Engineer: A glutamine on a target helix, touched by both antibody chains, is the most distinctive residue of this site. The target is a MADF domain-containing protein from Methanolobus halotolerans, possibly just one domain of it, and the binder is an antibody Fv.

The target sequence is: MGGAFMIKSSPLSKKEFMDEINALVADSVESLWNCDSASFIQELFFFRRNLRLMKNDKFIENFTETKNELIDLKRKYKKLKRSCKQQREKEKNEIISISDVEIKYNYLVR

The starting design is: VH: EVQLVQSGAEVKKPGSSVKVSCKASGYTFTESSVHWVRQAPGQSLEWIGYILPLLSNSDYNQKFKNRATLTVDNPTNTAYMELSSLRSEDTAFYYCVNLPFSGEYWGQGTLVTVSS VL: DIQLTQSPSTLSASVGDRVTITCRASESFSSPAAVQRTWFQQKPGKAPKLLMYATDVLQSGVPSRFSGSGSGTEFTLTISSLQPDDFATYYCQQTTAFSSSFGQGTKVEVK

Modelled complex:
Amino acid sequence: MGGAFMIKSSPLSKKEFMDEINALVADSVESLWNCDSASFIQELFFFRRNLRLMKNDKFIENFTETKNELIDLKRKYKKLKRSCKQQREKEKNEIISISDVEIKYNYLVR
Amino acid sequence: EVQLVQSGAEVKKPGSSVKVSCKASGYTFTESSVHWVRQAPGQSLEWIGYILPLLSNSDYNQKFKNRATLTVDNPTNTAYMELSSLRSEDTAFYYCVNLPFSGEYWGQGTLVTVSS
Amino acid sequence: DIQLTQSPSTLSASVGDRVTITCRASESFSSPAAVQRTWFQQKPGKAPKLLMYATDVLQSGVPSRFSGSGSGTEFTLTISSLQPDDFATYYCQQTTAFSSSFGQGTKVEVK
């Protein structure tokens, strides 16, 4: 029973993949604002769209490739999140400014 | 129902600029890239570039990188393509193309004619 | 920079024939979720009409005689029994997160 999470790395359903990518998209938009992340966000939206359109039989046939891409996107996210946190810490240590609020407003304005 | 409605036909002189609009409805505009494509008379289709409205990030076919500018106005769900330094070979139908969750959708096209 | 090579450039066929058009990409991709593959039909003087997206998904209102398949660097459009309305030019398209490309077209004409 101690290895239950290792068994959970077995094949996931398309719904579970969609849930994971939707969470990753939400976390990325929230966590990576005001960072050099636009290419990554574009890649995420495109991946999510294509996964949603994929028929279930096509998903099953291409499970390994699709899983590996999701894993790679998660690795990219973790790297970007760390460098974004480091950049924000550096900017806070210099001088507090209005620019962080302005940049986030510009990215999030409808 | 996804719809992309483009601005009307334009006649322009060489050396000027044109700005074509594309108003979108029926999907979440900010999370889906808008692509721009053109077709000159008797020619095949040619990709110009894309813009993701959420972050206004864009990239271009190298052929157009110095002359094309893609922008969005998120409050109105409208994308724009501006092409500067127009030449006669820029005469074409210009299309906005969107890839929402439900497929791929094209605007009706905007004829831009460049002549003196 | 992905280039699409479409073949044949011209195809002479009769009503009832099975027609296959091939599109070949210059690069492969890591998964089917990294790329979108689309087919269009265009008649003279008309805007392109979407037939298929996501390699094998029919657009609403497109007859079931059209089908798509493909993986890796190659994808195809097949018309199982050509009808008079199907004489047109066909284009393939491949879109990644950062770019899109079109084939040069295949004209399907009356034999």

Analyst: That residue is target Gln42. Binder residues carry the label heavy or light, numbered sequentially along each chain rather than by an antibody scheme. All structures and binding effects here are computed, and none is measured. Each variant is made from and compared with the reference, the best design so far.

Engineer: What happens with heavy serine 33 to alanine plus heavy glycine 103 to threonine?

Analyst: The variant ranks about level with the reference. Heavy Ser33's hydrogen bond to target Gln42 goes, as do backbone bonds from heavy Gly103 and Pro100 to target Arg49. Light Val57 gains contact with target Lys55, but why the losses are tolerated is unclear.

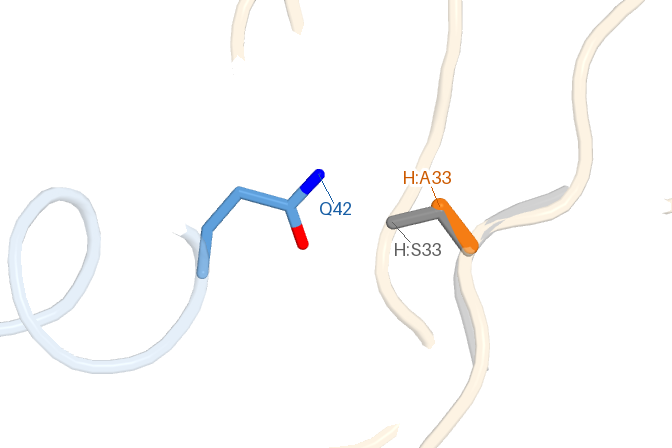
Heavy serine 33 to alanine beside target Gln42, with the old side chain gray, the new one orange and the target blue. Each close-up shows one of several predicted models, with close polar atoms joined by dashes; a bond that most other predictions lack is treated as absent in the text.

Engineer: And light alanine 97 to glycine?

Analyst: It ranks far worse. In CDR-L3, light Ala97 rests against target Phe46 and hydrogen-bonds through its backbone to target Gln42. With glycine, the complex cannot be modelled reliably. Losing the methyl group may both remove packing and loosen the loop.

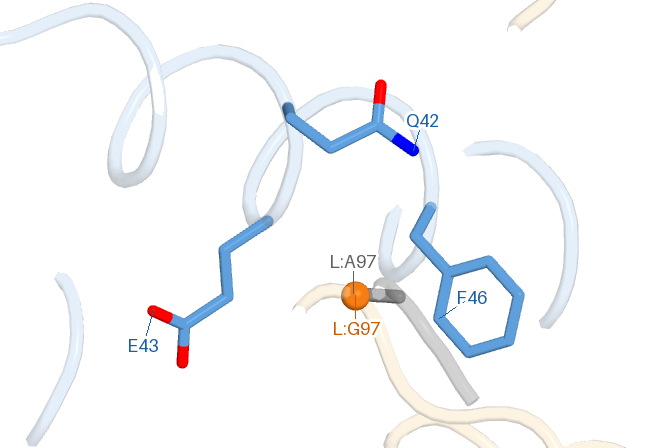
Light alanine 97 to glycine, with target Gln42, Glu43 and Phe46.

Engineer: How about light tyrosine 53 to phenylalanine?

Analyst: Predicted binding is essentially unchanged. Either ring at this framework position lies against target Leu53, so the hydroxyl appears dispensable.

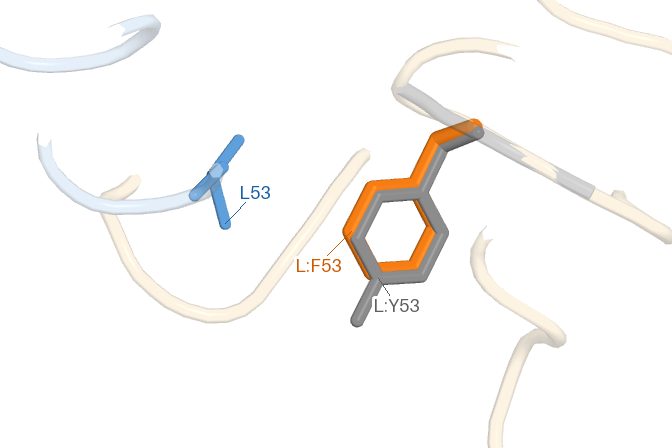
Light tyrosine 53 to phenylalanine beside target Leu53.

Engineer: What does heavy glutamate 31 to serine do?

Analyst: By the score, very little. The glutamate in CDR-H1 leans on target Phe45 and forms a salt bridge with target Arg48. Serine only grazes the ring, while light Val57 picks up target Lys55. The bridge may contribute little, as is common for ion pairs exposed to water.

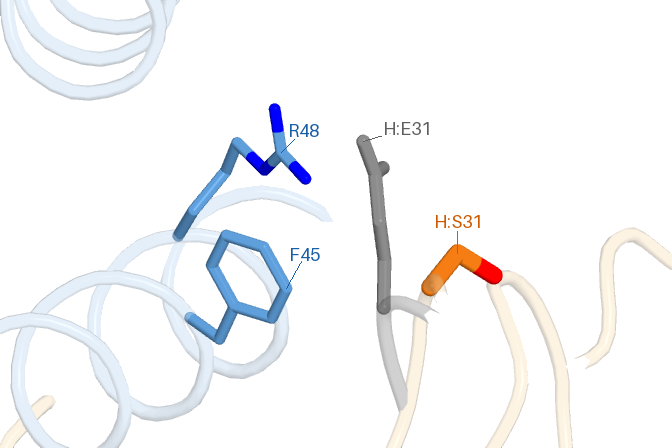
Heavy glutamate 31 to serine, with target Phe45 and Arg48.

Engineer: And heavy serine 56 to glycine?

Analyst: The ranking stays about the same. Neither residue keeps a lasting contact with the target from this CDR-H2 position, and the shifts in light-chain packing have no evident net effect.

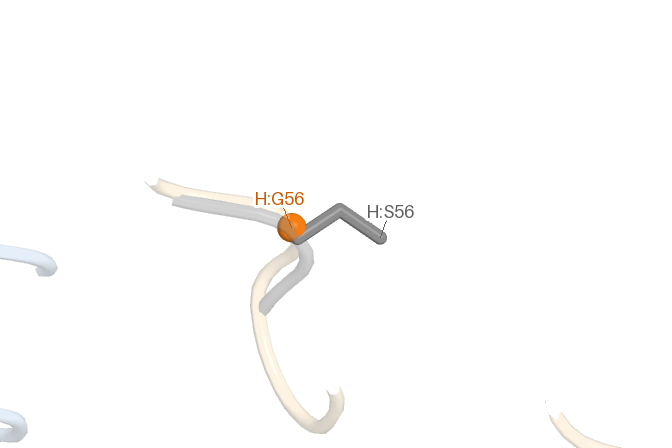
Heavy serine 56 to glycine, with no target residue near enough to draw.

Engineer: What about light serine 30 to alanine with light proline 32 to arginine?

Analyst: The pair is comparable to the reference by the score. Light position 30 only brushes the target either way. Light Pro32 touches target Met54 and Asn62, whereas arginine keeps Asn62 and lies against target Lys58. Repulsion between those positive charges may offset the new packing.

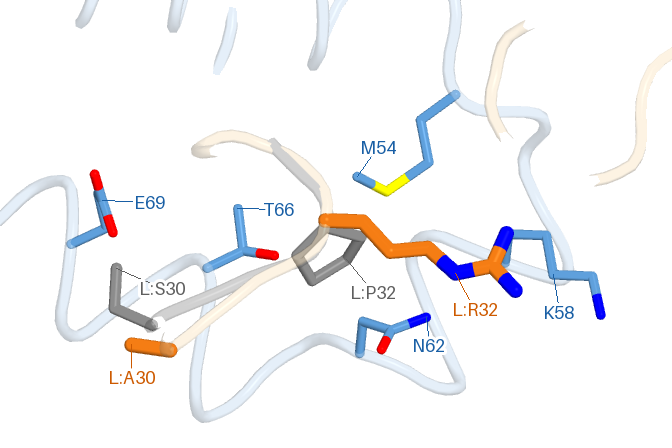
Light proline 32 to arginine and serine 30 to alanine, with target Met54, Lys58, Asn62, Thr66 and Glu69.

Engineer: How does heavy tyrosine 50 to lysine fare with light alanine 97 to glycine?

Analyst: It is far inferior by the score. Both original residues contact target Gln42, and the variant has no dependable placement. The glycine causes a large drop by itself, so the lysine's effect cannot be read.

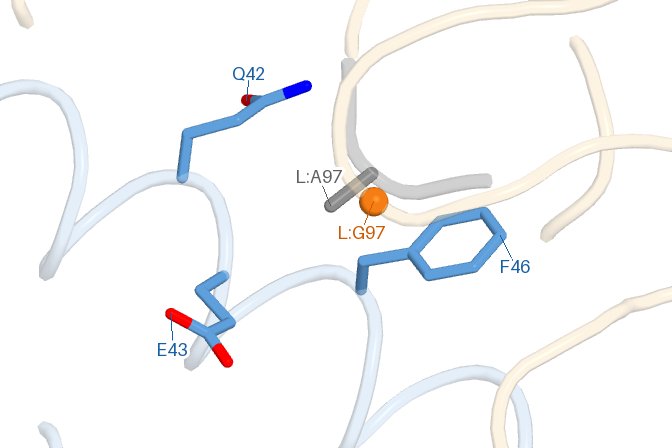
Light alanine 97 to glycine near target Gln42, Glu43 and Phe46, with the variant laid onto the reference's pose.

Engineer: And heavy leucine 54 to tyrosine with light alanine 97 to threonine?

Analyst: These are predicted to impair binding. Heavy position 54 switches from target Phe45 to Ile41. Light Thr97 touches target Gln42 but lacks alanine's backbone bond to it and its packing on target Phe46. A branched side chain may fit poorly there, though either replacement could be responsible.

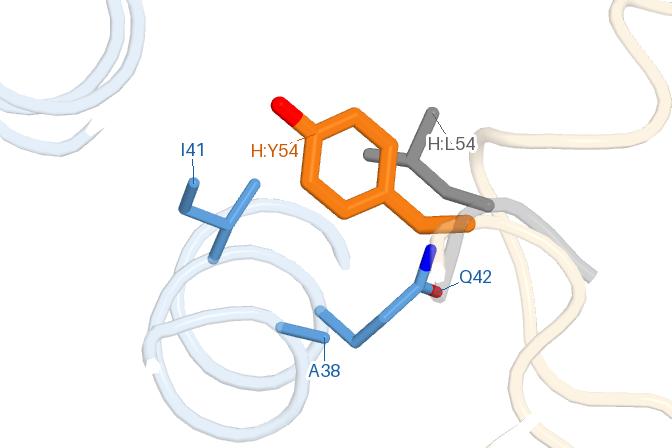
Heavy leucine 54 to tyrosine near target Ala38, Ile41 and Gln42, with the old binder laid onto the new pose.

Engineer: What comes of heavy leucine 52 to methionine?

Analyst: It roughly ties with the reference. Leucine covers target Ile41, Gln42 and Phe45, and methionine keeps the latter two. Another hydrophobic side chain of similar size apparently serves this patch.

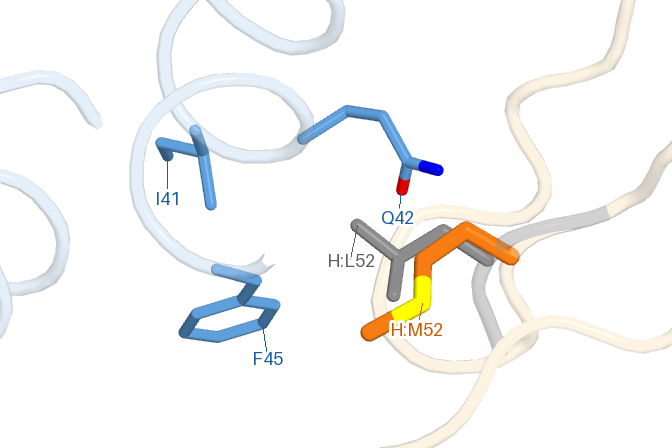
Heavy leucine 52 to methionine, with target Ile41, Gln42 and Phe45.

Engineer: How about light serine 31 to isoleucine with light phenylalanine 98 to leucine?

Analyst: That variant ranks worse. Light Ile31 still touches target Glu65 but has no hydroxyl for serine's hydrogen bond to target Glu69. Light Leu98 keeps target Ser39 and Gln42 but loses the ring's contact with Glu43. Either loss could matter.

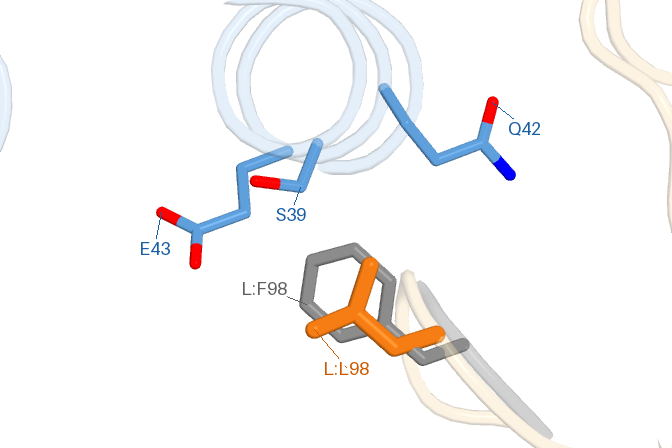
Light phenylalanine 98 to leucine, with target Ser39, Gln42 and Glu43.

Engineer: And light serine 31 to threonine with light alanine 97 to valine?

Analyst: Together they are predicted to impair binding greatly. No trustworthy arrangement emerges to show what becomes of the contacts with target Glu69, Gln42 and Phe46. Valine branches like threonine, so crowding at light position 97 is plausible, but it is not isolated here.

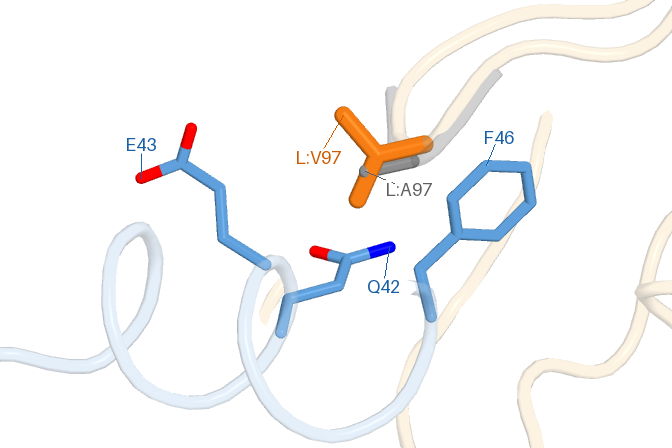
Light alanine 97 to valine, with target Gln42, Glu43 and Phe46.

Engineer: What does light threonine 95 to glutamine do?

Analyst: It ranks better and becomes the reference. Both side chains sit against target Phe46, but light Ala97 now also reaches target Glu43, and light Val57 meets target Lys55. That last contact also appears in neutral variants, so it is an unlikely explanation alone. The longer glutamine may seat CDR-L3 more snugly.

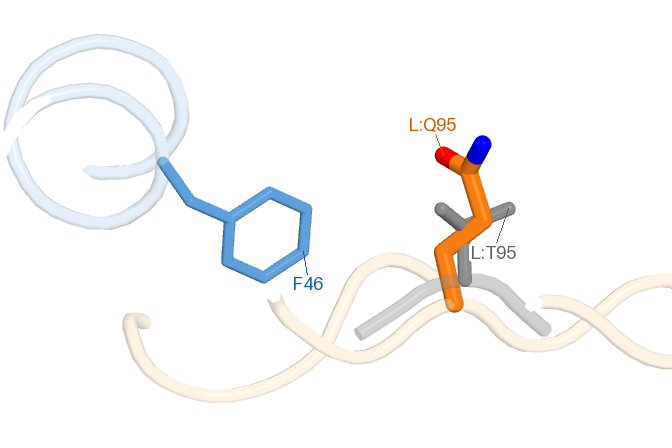
Light threonine 95 to glutamine beside target Phe46.

Engineer: From there, what about heavy phenylalanine 101 to aspartate?

Analyst: Predicted binding hardly moves. In the reference, this CDR-H3 ring lies against target Arg52. Aspartate keeps that contact and adds salt bridges to target Arg48 and Arg52. The cost of stripping water from the charges may cancel their attraction.

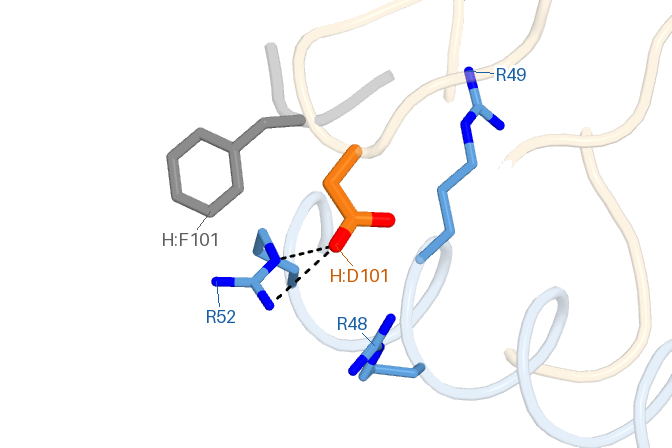
Heavy phenylalanine 101 to aspartate, with target Arg48, Arg49 and Arg52.

Engineer: And light glutamine 36 to valine?

Analyst: This one is inferior by the score. Valine preserves the packing on target Phe46 but cannot make glutamine's hydrogen bond to target Asn50, and neighbouring light Val35 loses its backbone bond to that asparagine. The amide's reach and polarity seem to matter.

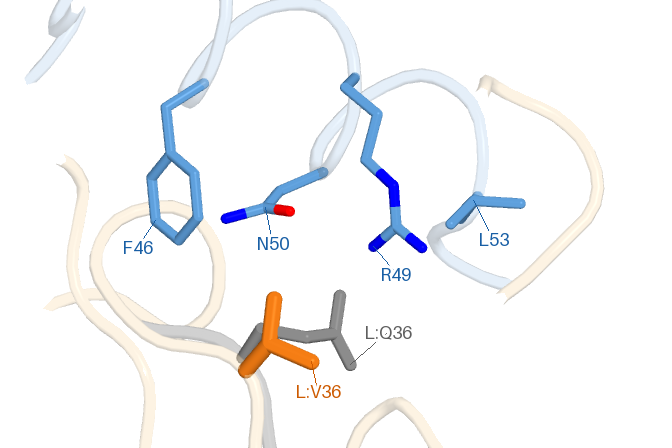
Light glutamine 36 to valine, with target Phe46, Arg49, Asn50 and Leu53.

Engineer: How does heavy leucine 55 to threonine fare with light tyrosine 53 to histidine?

Analyst: The combination ranks worse. Light His53 still meets target Leu53, while heavy Thr55 keeps target Ala38 but loses Ile41. Hydrogen bonds from heavy Ser33 to target Gln42 and from heavy Asn57 to the target's Ala38 backbone also disappear. The shorter, more polar threonine may loosen this region, though histidine could contribute.

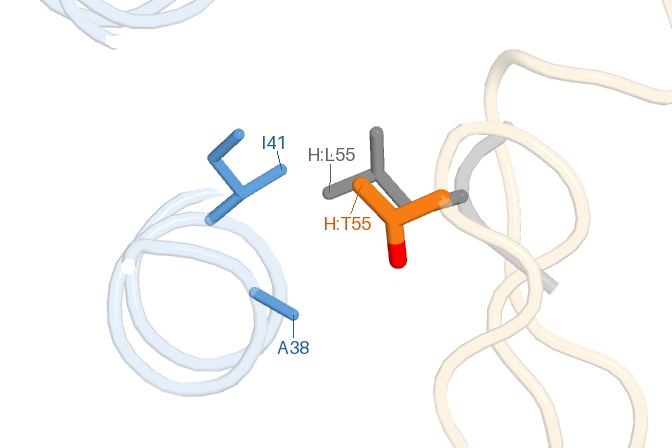
Heavy leucine 55 to threonine, with target Ala38 and Ile41.

Engineer: What about heavy phenylalanine 101 to tyrosine with light alanine 34 to arginine?

Analyst: The variant is superior by the score, so both replacements join light Gln95 in the reference. Heavy Tyr101 rests on target Arg52 as phenylalanine does. Where light Ala34 only skims the surface, arginine forms salt bridges with target Glu43 and Glu69. Light Ser30 and Ser31 gain hydrogen bonds to target Glu69 and Thr66 respectively, although light Val35 loses its bond to target Asn50. Matching the acidic patch is the likelier cause, but the tyrosine may share the credit.

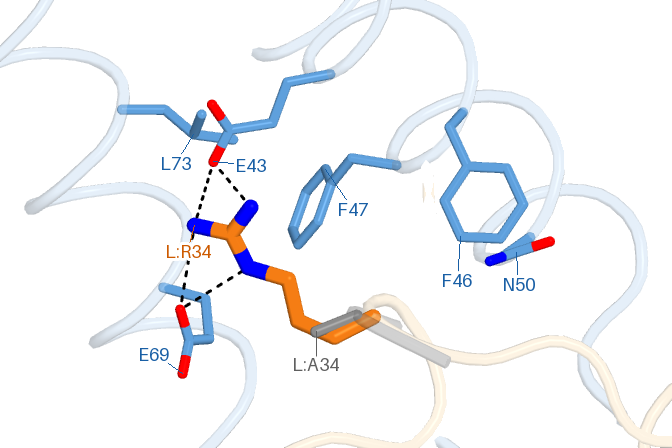
Light alanine 34 to arginine, with target Glu43, Phe46, Phe47, Asn50, Glu69 and Leu73.

Engineer: And heavy threonine 30 to tyrosine with light serine 31 to alanine?

Analyst: They are predicted to impair binding. Heavy Thr30 scarcely reaches the target, whereas tyrosine touches target Tyr107 and bonds to the backbone of target Arg110. Light Ala31 gives up target Glu65 and the hydrogen bond to Thr66 for packing on Glu69, and light Ser30 loses its bond to that glutamate. The polar losses in CDR-L1 may outweigh the additions.

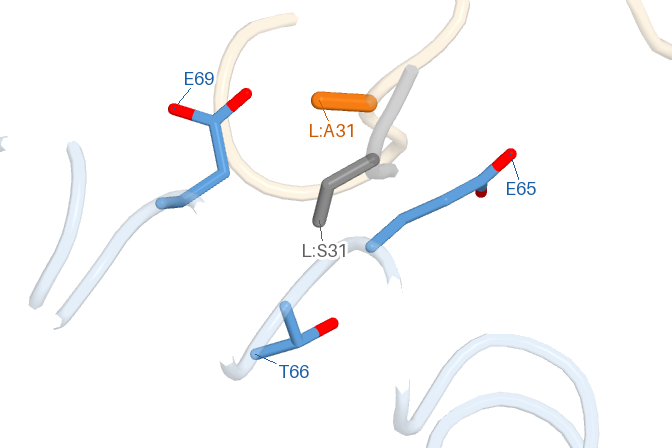
Light serine 31 to alanine, with target Glu65, Thr66 and Glu69.

Engineer: What happens with heavy serine 33 to aspartate plus light arginine 34 to glycine?

Analyst: It ranks worse than the reference. Heavy Asp33 keeps the hydrogen bond to target Gln42 and adds a salt bridge to target Arg49, but light Gly34 forfeits the bridges to target Glu43 and Glu69. That fits a useful role for the arginine, although heavy Leu52 and Asn57 also lose contacts, so the aspartate may carry its own cost.

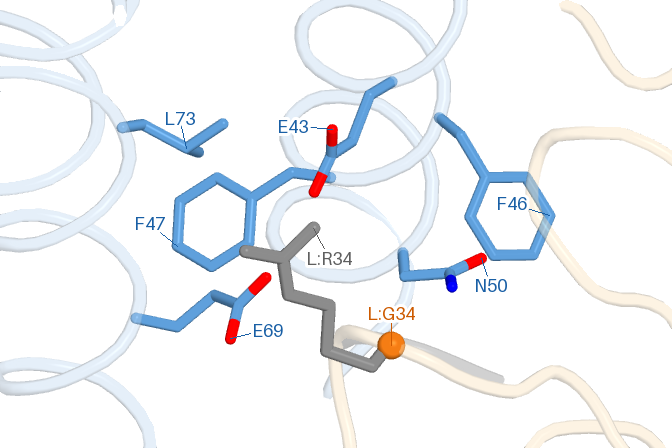
Light arginine 34 to glycine, with target Glu43, Phe46, Phe47, Asn50, Glu69 and Leu73.

Engineer: Which design is best overall?

Analyst: The one combining light threonine 95 to glutamine, light alanine 34 to arginine and heavy phenylalanine 101 to tyrosine. It ranks far better than the start, and its interface is predicted with moderate confidence.

Its sequence is: VH: EVQLVQSGAEVKKPGSSVKVSCKASGYTFTESSVHWVRQAPGQSLEWIGYILPLLSNSDYNQKFKNRATLTVDNPTNTAYMELSSLRSEDTAFYYCVNLPYSGEYWGQGTLVTVSS VL: DIQLTQSPSTLSASVGDRVTITCRASESFSSPARVQRTWFQQKPGKAPKLLMYATDVLQSGVPSRFSGSGSGTEFTLTISSLQPDDFATYYCQQQTAFSSSFGQGTKVEVK

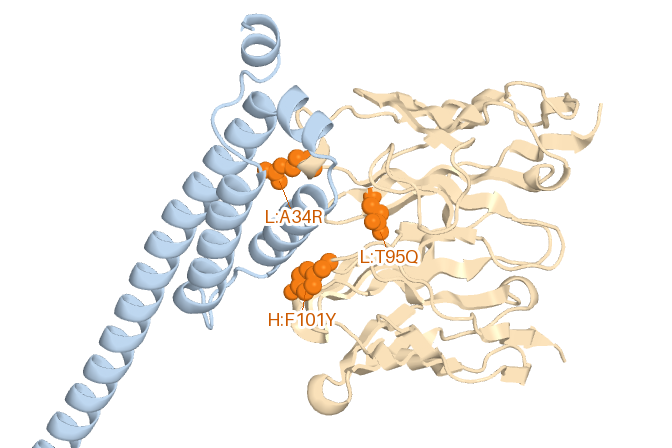
The whole final complex, with the target pale blue, the binder pale orange and side chains that differ from the start as orange spheres.

Engineer: So what does this target want from a binder?

Analyst: The predictions favor a close fit around target Gln42 and Phe46, with alanine at light 97, glutamine at light 95, and a glutamine at light 36 that also bonds to target Asn50. Single replacements support each of those choices.

With less certainty, paired replacements favor arginine at light 34 between target Glu43 and Glu69, a small hydrogen-bonding serine at light 31, phenylalanine at light 98, and leucine at heavy 55 against target Ala38 and Ile41. There is more freedom at heavy 31, 52, 56 and 101, and light 53 accepts tyrosine or phenylalanine.

Extra salt bridges to the target's arginines bring no evident predicted gain. The predictions favor keeping the polar side chains that bond CDR-L1 to the target and, above all, avoiding glycine, and probably branched side chains, at light 97.